# Nanobody mutants against a Streptomyces STAS domain-containing protein

Target, a STAS domain-containing protein from Streptomyces: MTSPTSQDSSPGSLPVITPHGEFDYQTVPLLQTQIDTAVAIHGGVILDATDIAFTDSVFLTMLLATHQRSRLRIVNPSPKLARLLSTYGVDQVLHIYPTVHAARNA

Starting nanobody, numbered sequentially along the chain: QVQLQESGGGLVQAGGSLRLSCAASGFTYSAIIEGWYRQAPGKEREFVAIILSDGSTNYADSVKGRFTISRDNAKNTVYLQMNSLKPEDTAVYYCARADIQDMFQKDYWGQGTQVTVSS

In silico complex, binder last:
């Protein structure tokens, strides 16, 4: 489906966003818009990072900003993303889960 | 011209204390994250401590309970109080920050300050 289903609210669940590909200063703003919409409607978001291929500090900054203002749950970051998070020491600050199921039950 | 300048390093006996400072200048945007990292000879740079814009902090397990990160916004300076120092803490210590900007974000690193802990 290319269009989102219009519903006033889901009962208590956070929406899942599943981005694909590479994210840097040129592409992060599009993902940021999607995340901002989910946060405005639901108070948070589950970000399924399974298919995120490349990231840099711009992506990390977006994650931290989202974390500070909402309920952000991150699922299955790639080894490269996990290393970026660990390099900056934020892997213990961000809420990271192995699966969407785990992120929903947290 | 943006700069991060570390100071406060030196030679200290095991069990002693040092306070590192990281003075920031030339920045026009608030940092989302500021932190301290260290690199011993022949090793990869490793995380030591971070402080986020909301004041929350995190520490590497190896320094928890001994090191404290703090920030003075009026002086635009981040500090690392290092107590109960061990020879294993010997390294070059770097401060770093990431800012929010309208167009893109960048990491900034200082030049480093040497900490040497003798037994």
């Amino acid at each position: 489906m290319t269009s989102p289903t219009s519903q006033d609210s889901s009962p208590g669940s956070l929406p899942v966003i599943t981005p694909h590909g590479e994210f840097d200063y040129q592409t992060v703003p599009l993902l940021q818009t999607q995340i901002d919409t989910a946060v405005a409607i639901h108070g948070g978001v589950i970000l399924d990072a399974t298919d995120i291929a490349f990231t840099d500090s711009v992506f990390l900054t977006m994650l931290l900003a989202t974390h500070q203002r909402s309920r952000l749950r991150i699922v299955n970051p790639s080894p490269k993303l996990a290393r970026l998070l660990s390099t900056y020491g934020v892997d213990q600050v961000l809420h990271i889960y192995p699966t969407v199921h785990a992120a929903r039950n947290a | 011209q943006v700069q991060l300048q570390e100071s406060g390093g030196g030679l200290v006996q095991a069990g002693g204390s040092l306070r590192l400072s990281c003075a920031a200048s030339g920045f026009t945007y608030s940092a989302i994250i500021e932190g301290w990292y260290r690199q011993a000879p022949g090793k990869e740079r490793e995380f030591v401590a971070i402080i986020l814009s909301d004041g929350s902090t995190n520490y590497a397990d190896s320094v928890k309970g001994r090191f404290t990160i703090s920030r003075d916004n009026a002086k635009n300076t981040v500090y690392l109080q290092m107590n109960s120092l061990k020879p294993e803490d010997t390294a070059v210590y770097y401060c770093a920050r990431a800012d929010i900007q309208d167009m893109f974000q960048k990491d900034y690193w200082g030049q480093g300050t040497q900490v040497t802990v003798s037994s």

All structures and outcomes here are computed rather than measured, so every effect on binding is a prediction.

## Leu52 to Asn

Binder Leu52, in CDR2, rests against target Gln68 and Val93. Changing it to Asn is predicted to impair binding severely. The mutant has no reliable pose from which to read contacts. Asn is similar in size but polar, so it probably makes a poor partner for the Val93 side chain.

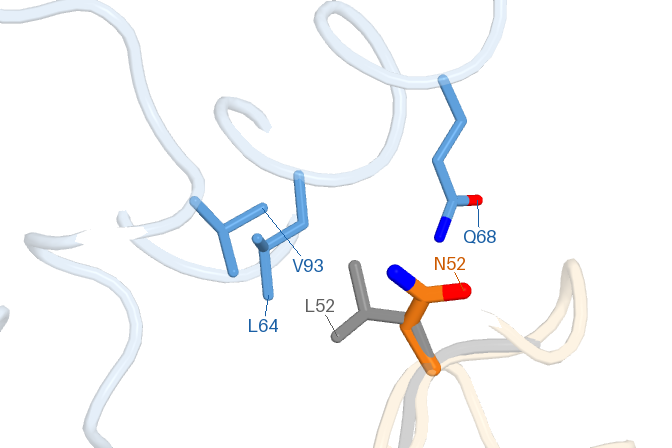
Leu52 to Asn on the parent's pose, with the old side chain gray, the new one orange, and target Leu64, Gln68 and Val93 blue. Each close-up shows one of several predicted models, with close polar atoms joined by dashes; the text follows the consensus of the predictions, so the two can differ.

## Ile50 to Trp

In CDR2, binder Ile50 touches target Val90. Trp here is predicted to impair binding. The nanobody's placement becomes uncertain, perhaps because the indole ring is too large for the space beside Val90.

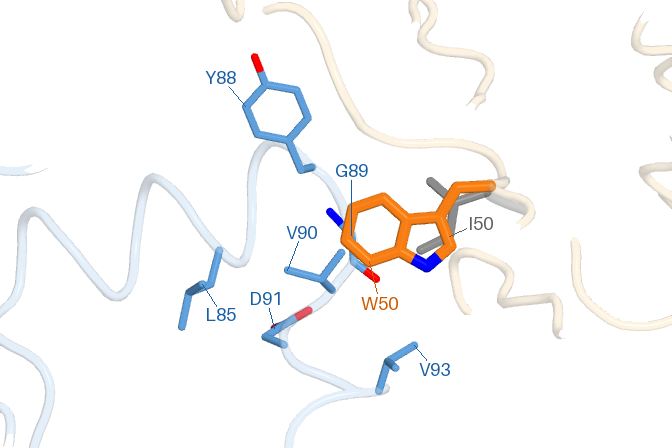
Ile50 to Trp on the parent's pose, near target Tyr88, Gly89, Val90 and Val93.

## Ser53 to Arg

Binder Ser53, also in CDR2, forms a hydrogen bond with target Gln68. The change to Arg is predicted to impair binding, and no dependable pose emerges. Arg can donate hydrogen bonds, but it is probably too long to replace the one Ser makes at close range.

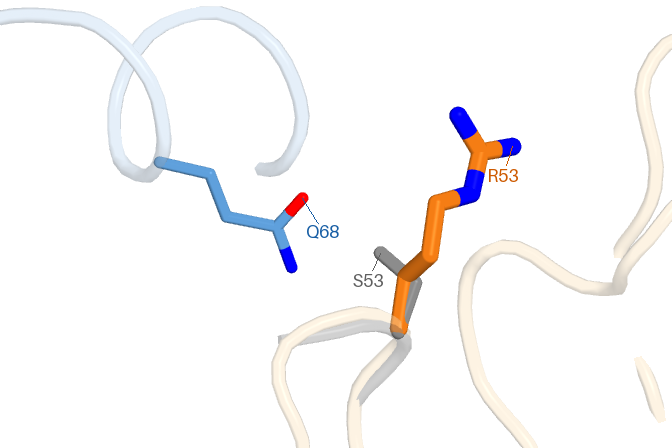
Ser53 to Arg on the parent's pose, beside target Gln68.

## Gln105 to Leu

Binder Gln105 lies in CDR3 and has no consistent contact with the target. With Leu, predicted binding stays about the same, and the parent is retained.

Leu105 meets target Leu60 and Tyr88, and its backbone hydrogen-bonds to target Thr61. Binder Ile32, Ile100 and Met103 also gain contacts, but binder Tyr37 stops packing against target Tyr88, and binder Leu52 leaves target Gln68. The gains and losses may simply cancel.

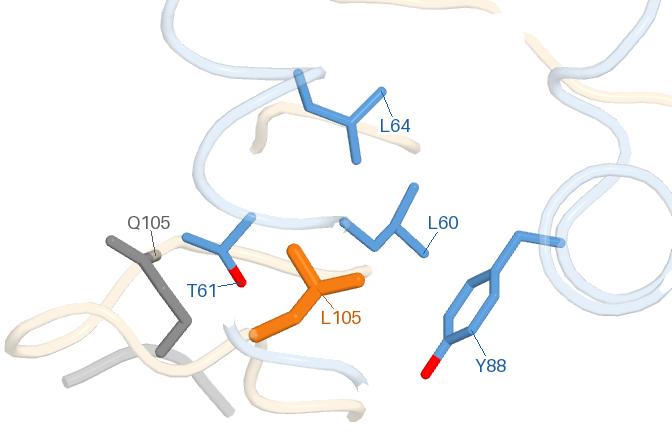
Gln105 to Leu, with the parent laid onto the mutant's pose, near target Leu60, Thr61, Leu64 and Tyr88.

## Ile32 to Ser

From CDR1, binder Ile32 leans on Leu64 and Ala65 in a target helix. Ser is predicted to impair binding greatly, and the mutant cannot be placed with confidence. A small polar side chain likely leaves this nonpolar patch poorly covered.

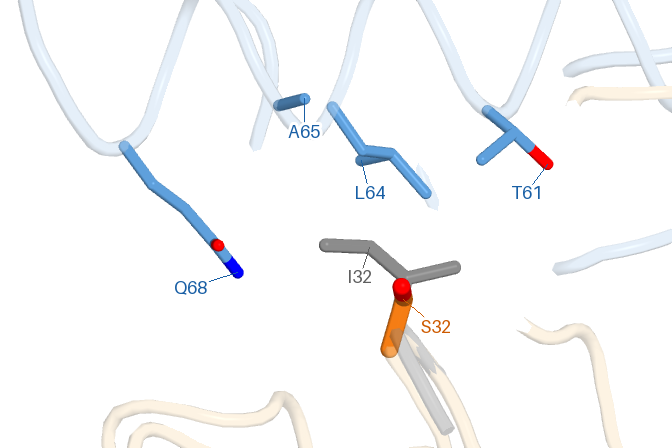
Ile32 to Ser on the parent's pose, facing target Thr61, Leu64, Ala65 and Gln68.

## Asp107 to Phe

Binder Asp107, in CDR3, makes no lasting contact with the target. Phe is predicted to improve binding greatly, and this mutant becomes the parent.

The ring settles against target Ser57, Leu60 and Tyr88. Replacing a carboxylate with an aromatic group probably buries a largely hydrophobic surface that Asp leaves unused. That appears to outweigh two lost contacts, binder Leu52 with target Gln68 and binder Asn58 with target Val93.

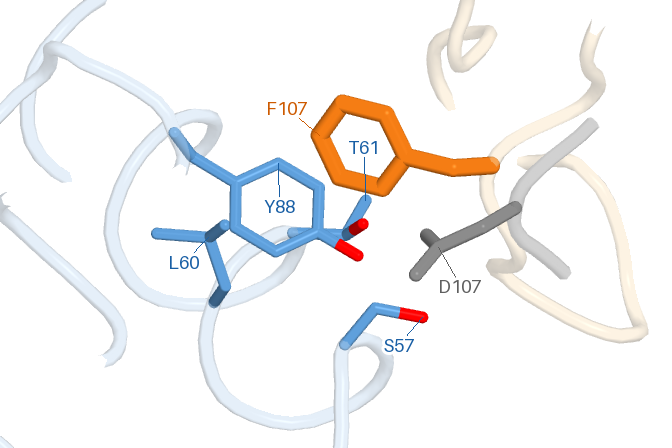
Asp107 to Phe, with target Ser57, Leu60, Thr61 and Tyr88.

## Phe107 to Ala

The parent's Phe107 contacts target Ser57, Leu60 and Tyr88. Trimming it to Ala is predicted to impair binding sharply and leaves no trustworthy pose. Since Ala is also uncharged, the benefit of Phe likely comes from the ring itself, beyond the removal of the Asp charge.

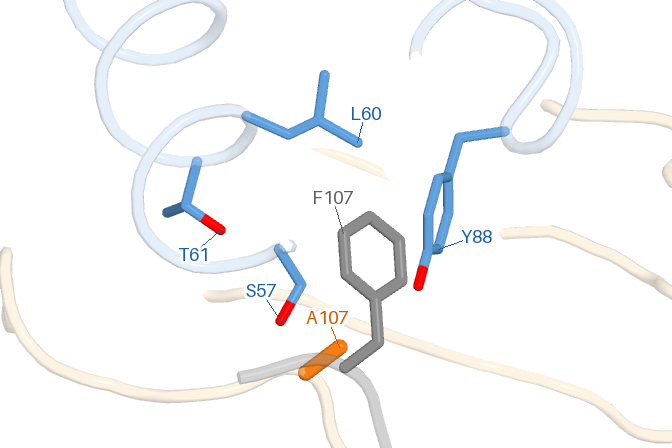
Phe107 to Ala, with target Ser57, Leu60, Thr61 and Tyr88.

## Leu52 to Val and Asn58 to Val

Two CDR2 residues change to Val together. Binder Leu52 touches target Val93, while binder Asn58 hydrogen-bonds to the backbone of target Gly89 and lies against target Gln92. The pair is predicted to impair binding severely, and the pose is unresolved. Val has less reach than Leu and lacks the amide of Asn, so either change could be responsible.

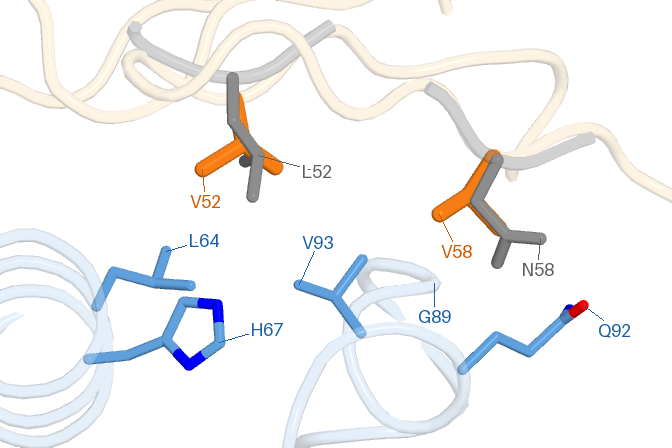
Leu52 to Val and Asn58 to Val, near target Leu64, Gly89, Gln92 and Val93.

## Asn58 to Val

Binder Asn58, the partner of target Gly89 and Gln92, now changes to Val alone. This too is predicted to impair binding severely, again without a reliable pose. The likely cause is the loss of the hydrogen bond to the Gly89 backbone. This change could account for the double mutant's result, leaving the effect of Val52 unknown.

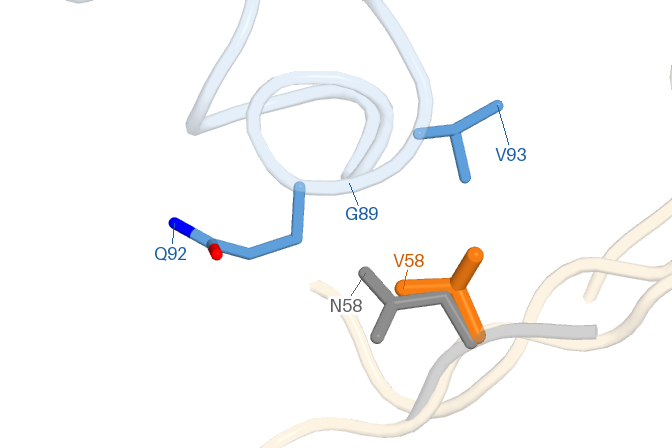
Asn58 to Val on the parent's pose, near target Gly89, Gln92 and Val93.

## Ile32 to Thr

Binder Ile32 still covers target Leu64 and Ala65 in this parent. Thr, which shares its β-branched shape, is predicted to impair binding by a wide margin. Thr32 keeps the Leu64 contact and makes a backbone hydrogen bond to target Gln68, but loses Ala65. The new bond apparently cannot make up for a smaller, more polar side chain.

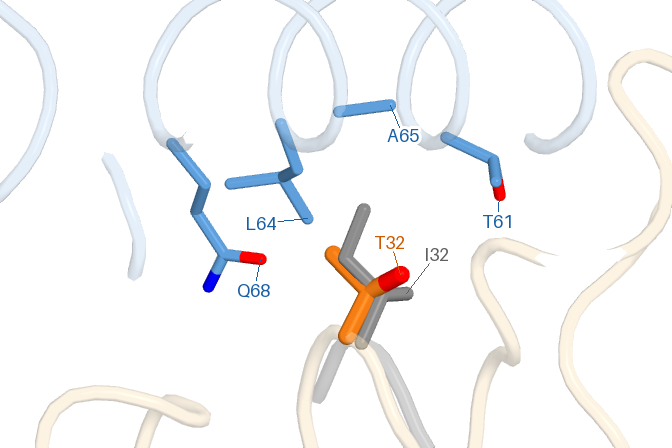
Ile32 to Thr, facing target Thr61, Leu64, Ala65 and Gln68.

## Ile32 to Phe

Phe next replaces binder Ile32 over target Leu64 and Ala65. The change is predicted to impair binding greatly. Yet the ring touches target Thr61, Leu64, Ala65 and Gln68, so the contacts alone do not explain the result. Its bulk may fit the helix less comfortably than Ile does.

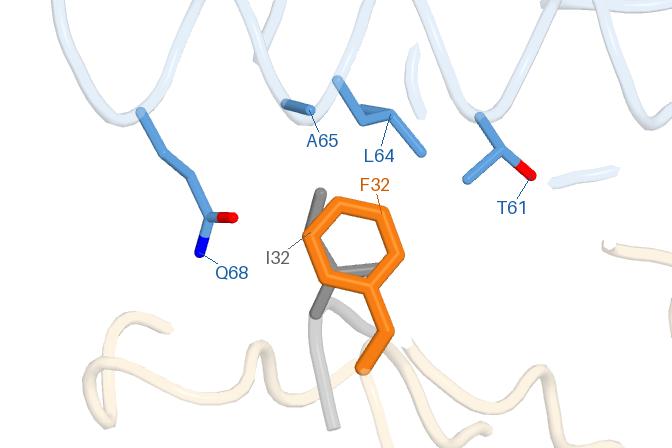
Ile32 to Phe, facing target Thr61, Leu64, Ala65 and Gln68.

## Lys106 to Gly

Binder Lys106, in CDR3, only grazes target Ser57. Gly is predicted to improve binding and is carried forward with Phe107.

Gly106 itself just brushes target Ser57, Val58 and Thr61. Nearby, binder Met103 gains target Ala65 and binder Phe104 gains target Val28 and Gln32, although binder Ile50 loses target Val90. Removing the long charged side chain, or freeing the backbone, may let CDR3 settle more closely.

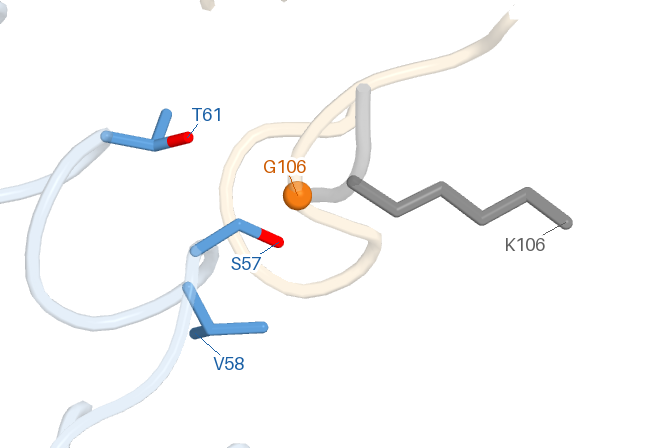
Lys106 to Gly, beside target Ser57, Val58 and Thr61.

## Phe104 to Tyr and Gly106 to Thr

In CDR3, binder Phe104 lies against target Val28, Pro29 and Gln32, while binder Gly106 skims target Ser57, Val58 and Thr61. Changing them to Tyr and Thr, respectively, is predicted to impair binding.

Tyr104 contacts target Tyr25 instead, and Thr106 stays in faint contact with Ser57 and Val58. Binder Met103 loses target Ala65, and binder Phe47 loses target Tyr88. The added hydroxyl or the less flexible backbone may reposition the loop, but their effects cannot be separated here.

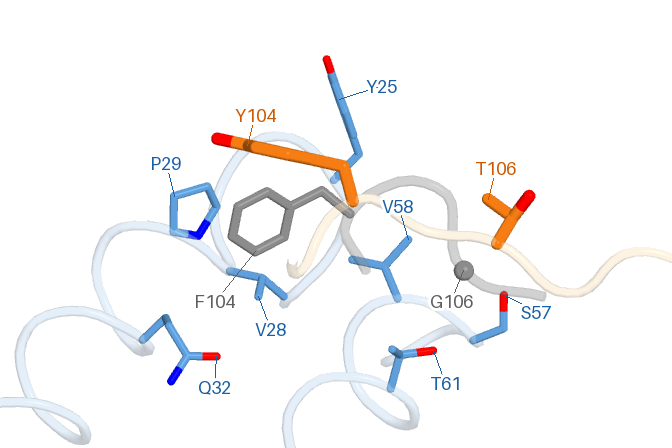
Phe104 to Tyr and Gly106 to Thr, near target Tyr25, Val28, Pro29, Gln32, Ser57 and Val58.

## Ile32 to Ser with Gly106 and Phe107 in place

In the current parent, binder Ile32 touches only target Leu64. Ser is predicted to impair binding, though less than it does in the starting nanobody. Ser32 gives up Leu64 and forms a backbone hydrogen bond to target Gln68. Binder Phe107 now reaches Leu64 and binder Met103 reaches target Met62, so CDR3 may partly cushion the loss.

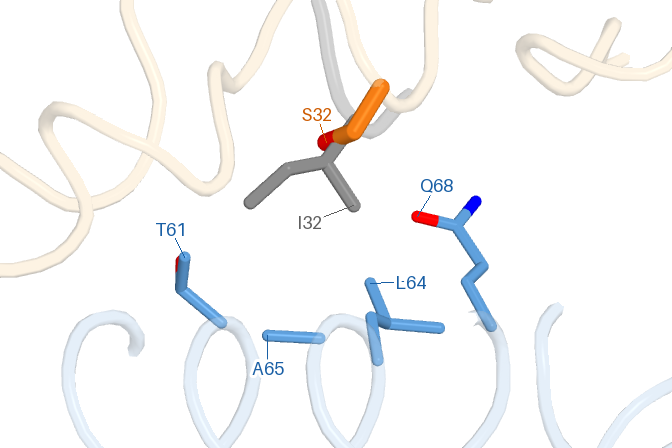
Ile32 to Ser, facing target Thr61, Leu64, Ala65 and Gln68.

## Phe107 to Lys

Binder Phe107 sits against target Ser57, Leu60 and Tyr88. Lys in its place is predicted to impair binding severely.

Lys107 finds no stable partner, and the nanobody shifts. Binder Met103 loses target Ala65 and binder Phe104 loses target Val28 and Pro29, while binder Ile50 regains target Val90. With Asp, Ala and Lys all far behind Phe, this site seems to need a large nonpolar group to anchor CDR3.

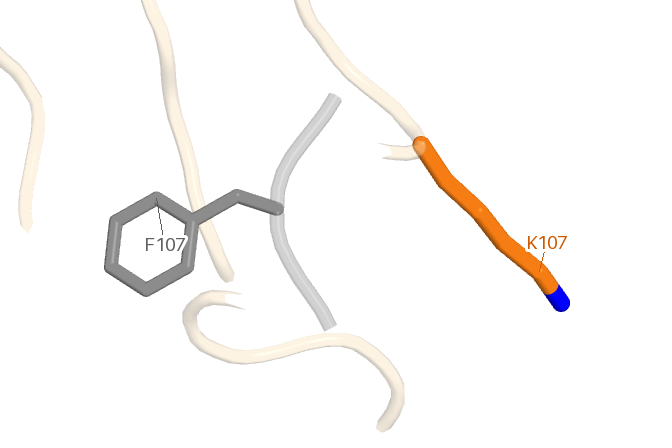
Phe107 to Lys, with the parent laid onto the mutant's pose and no target residue near enough to draw.

## Ile100 to Tyr and Phe104 to Leu

Within CDR3, binder Ile100 scarcely reaches target Ala65, and binder Phe104 contacts target Val28, Pro29 and Gln32. Together, Tyr100 and Leu104 are predicted to improve binding, and both pass into the parent.

Tyr100 rests against Ala65, Leu104 keeps only Pro29, and binder Ile50 recovers target Val90. The longer reach of Tyr toward the helix is a plausible reason, but neither change is tested alone.

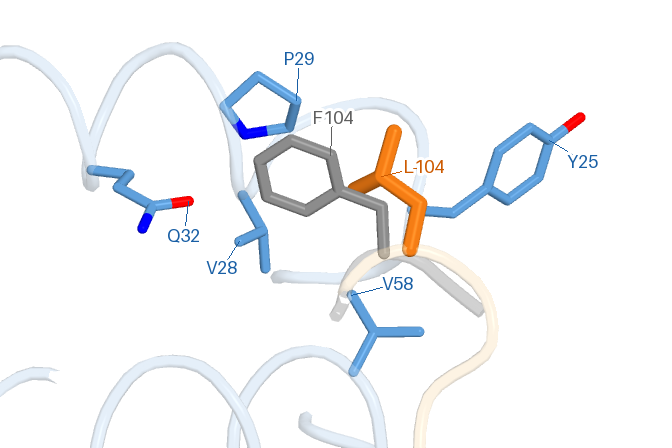
Phe104 to Leu, near target Tyr25, Val28, Pro29, Gln32 and Val58.

## Leu104 to Ser

Binder Leu104 touches target Pro29. Ser leaves predicted binding essentially unchanged, and the parent keeps Leu. Ser104 makes only glancing contact with target Tyr25 and Val58, and binder Ile50 loses target Val90. This suggests that packing against Pro29 contributes little.

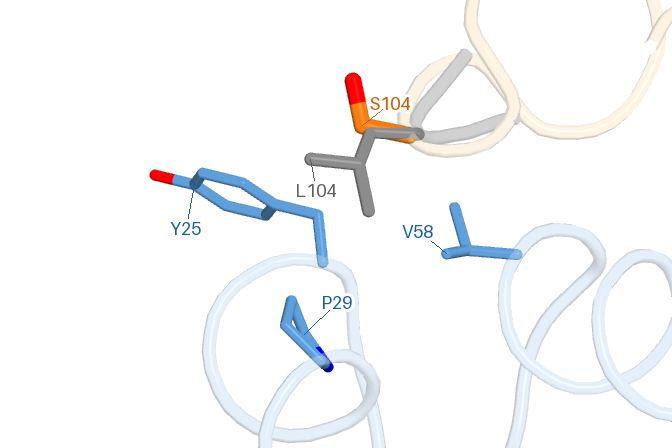
Leu104 to Ser, near target Tyr25, Pro29 and Val58.

## Ile100 to Tyr, Phe104 to Leu, Lys106 to Gly and Asp107 to Phe combined

The best design carries these four CDR3 changes, which together are predicted to improve binding greatly over the starting nanobody. Its interface is modeled with confidence.

Final nanobody: QVQLQESGGGLVQAGGSLRLSCAASGFTYSAIIEGWYRQAPGKEREFVAIILSDGSTNYADSVKGRFTISRDNAKNTVYLQMNSLKPEDTAVYYCARADYQDMLQGFYWGQGTQVTVSS

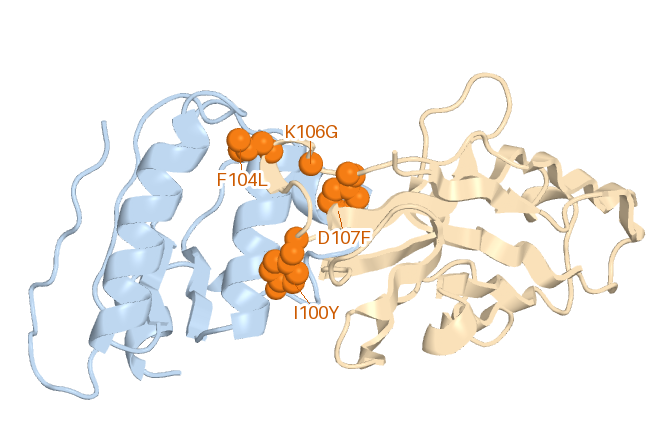
The final complex, with the target pale blue, the binder pale orange, and side chains that differ from the start as orange spheres.

The predictions favor a binder that covers the nonpolar surface formed by target Leu60, Leu64, Ala65 and Tyr88. Binder Phe107 gives the largest gain and, in the final model, touches target Leu60, Leu64 and Tyr88. Binder Ile32 and Ile33 share Leu64, while framework residues Tyr37, Phe47 and Trp109 surround Tyr88, with Tyr37 also hydrogen-bonding to its backbone.

In CDR2, the models prefer aliphatic side chains of moderate size, Ile50 and Leu52, against target Val90 and Val93. They also prefer short polar ones, Ser53 and Asn58, for hydrogen bonds to target Gln68 and the Gly89 backbone. In CDR3, they favor Gly over Lys at 106, with Tyr100 and Met103 lying against target Ala65, while position 104 accepts Leu or Ser.

The predictions argue against a small or charged residue at binder position 107, Trp at 50, Asn at 52, Arg at 53 and Val at 58. At binder position 32, they favor Ile over both smaller polar residues and the larger Phe, so a nonpolar side chain that fits appears to matter more than one that touches more of the target.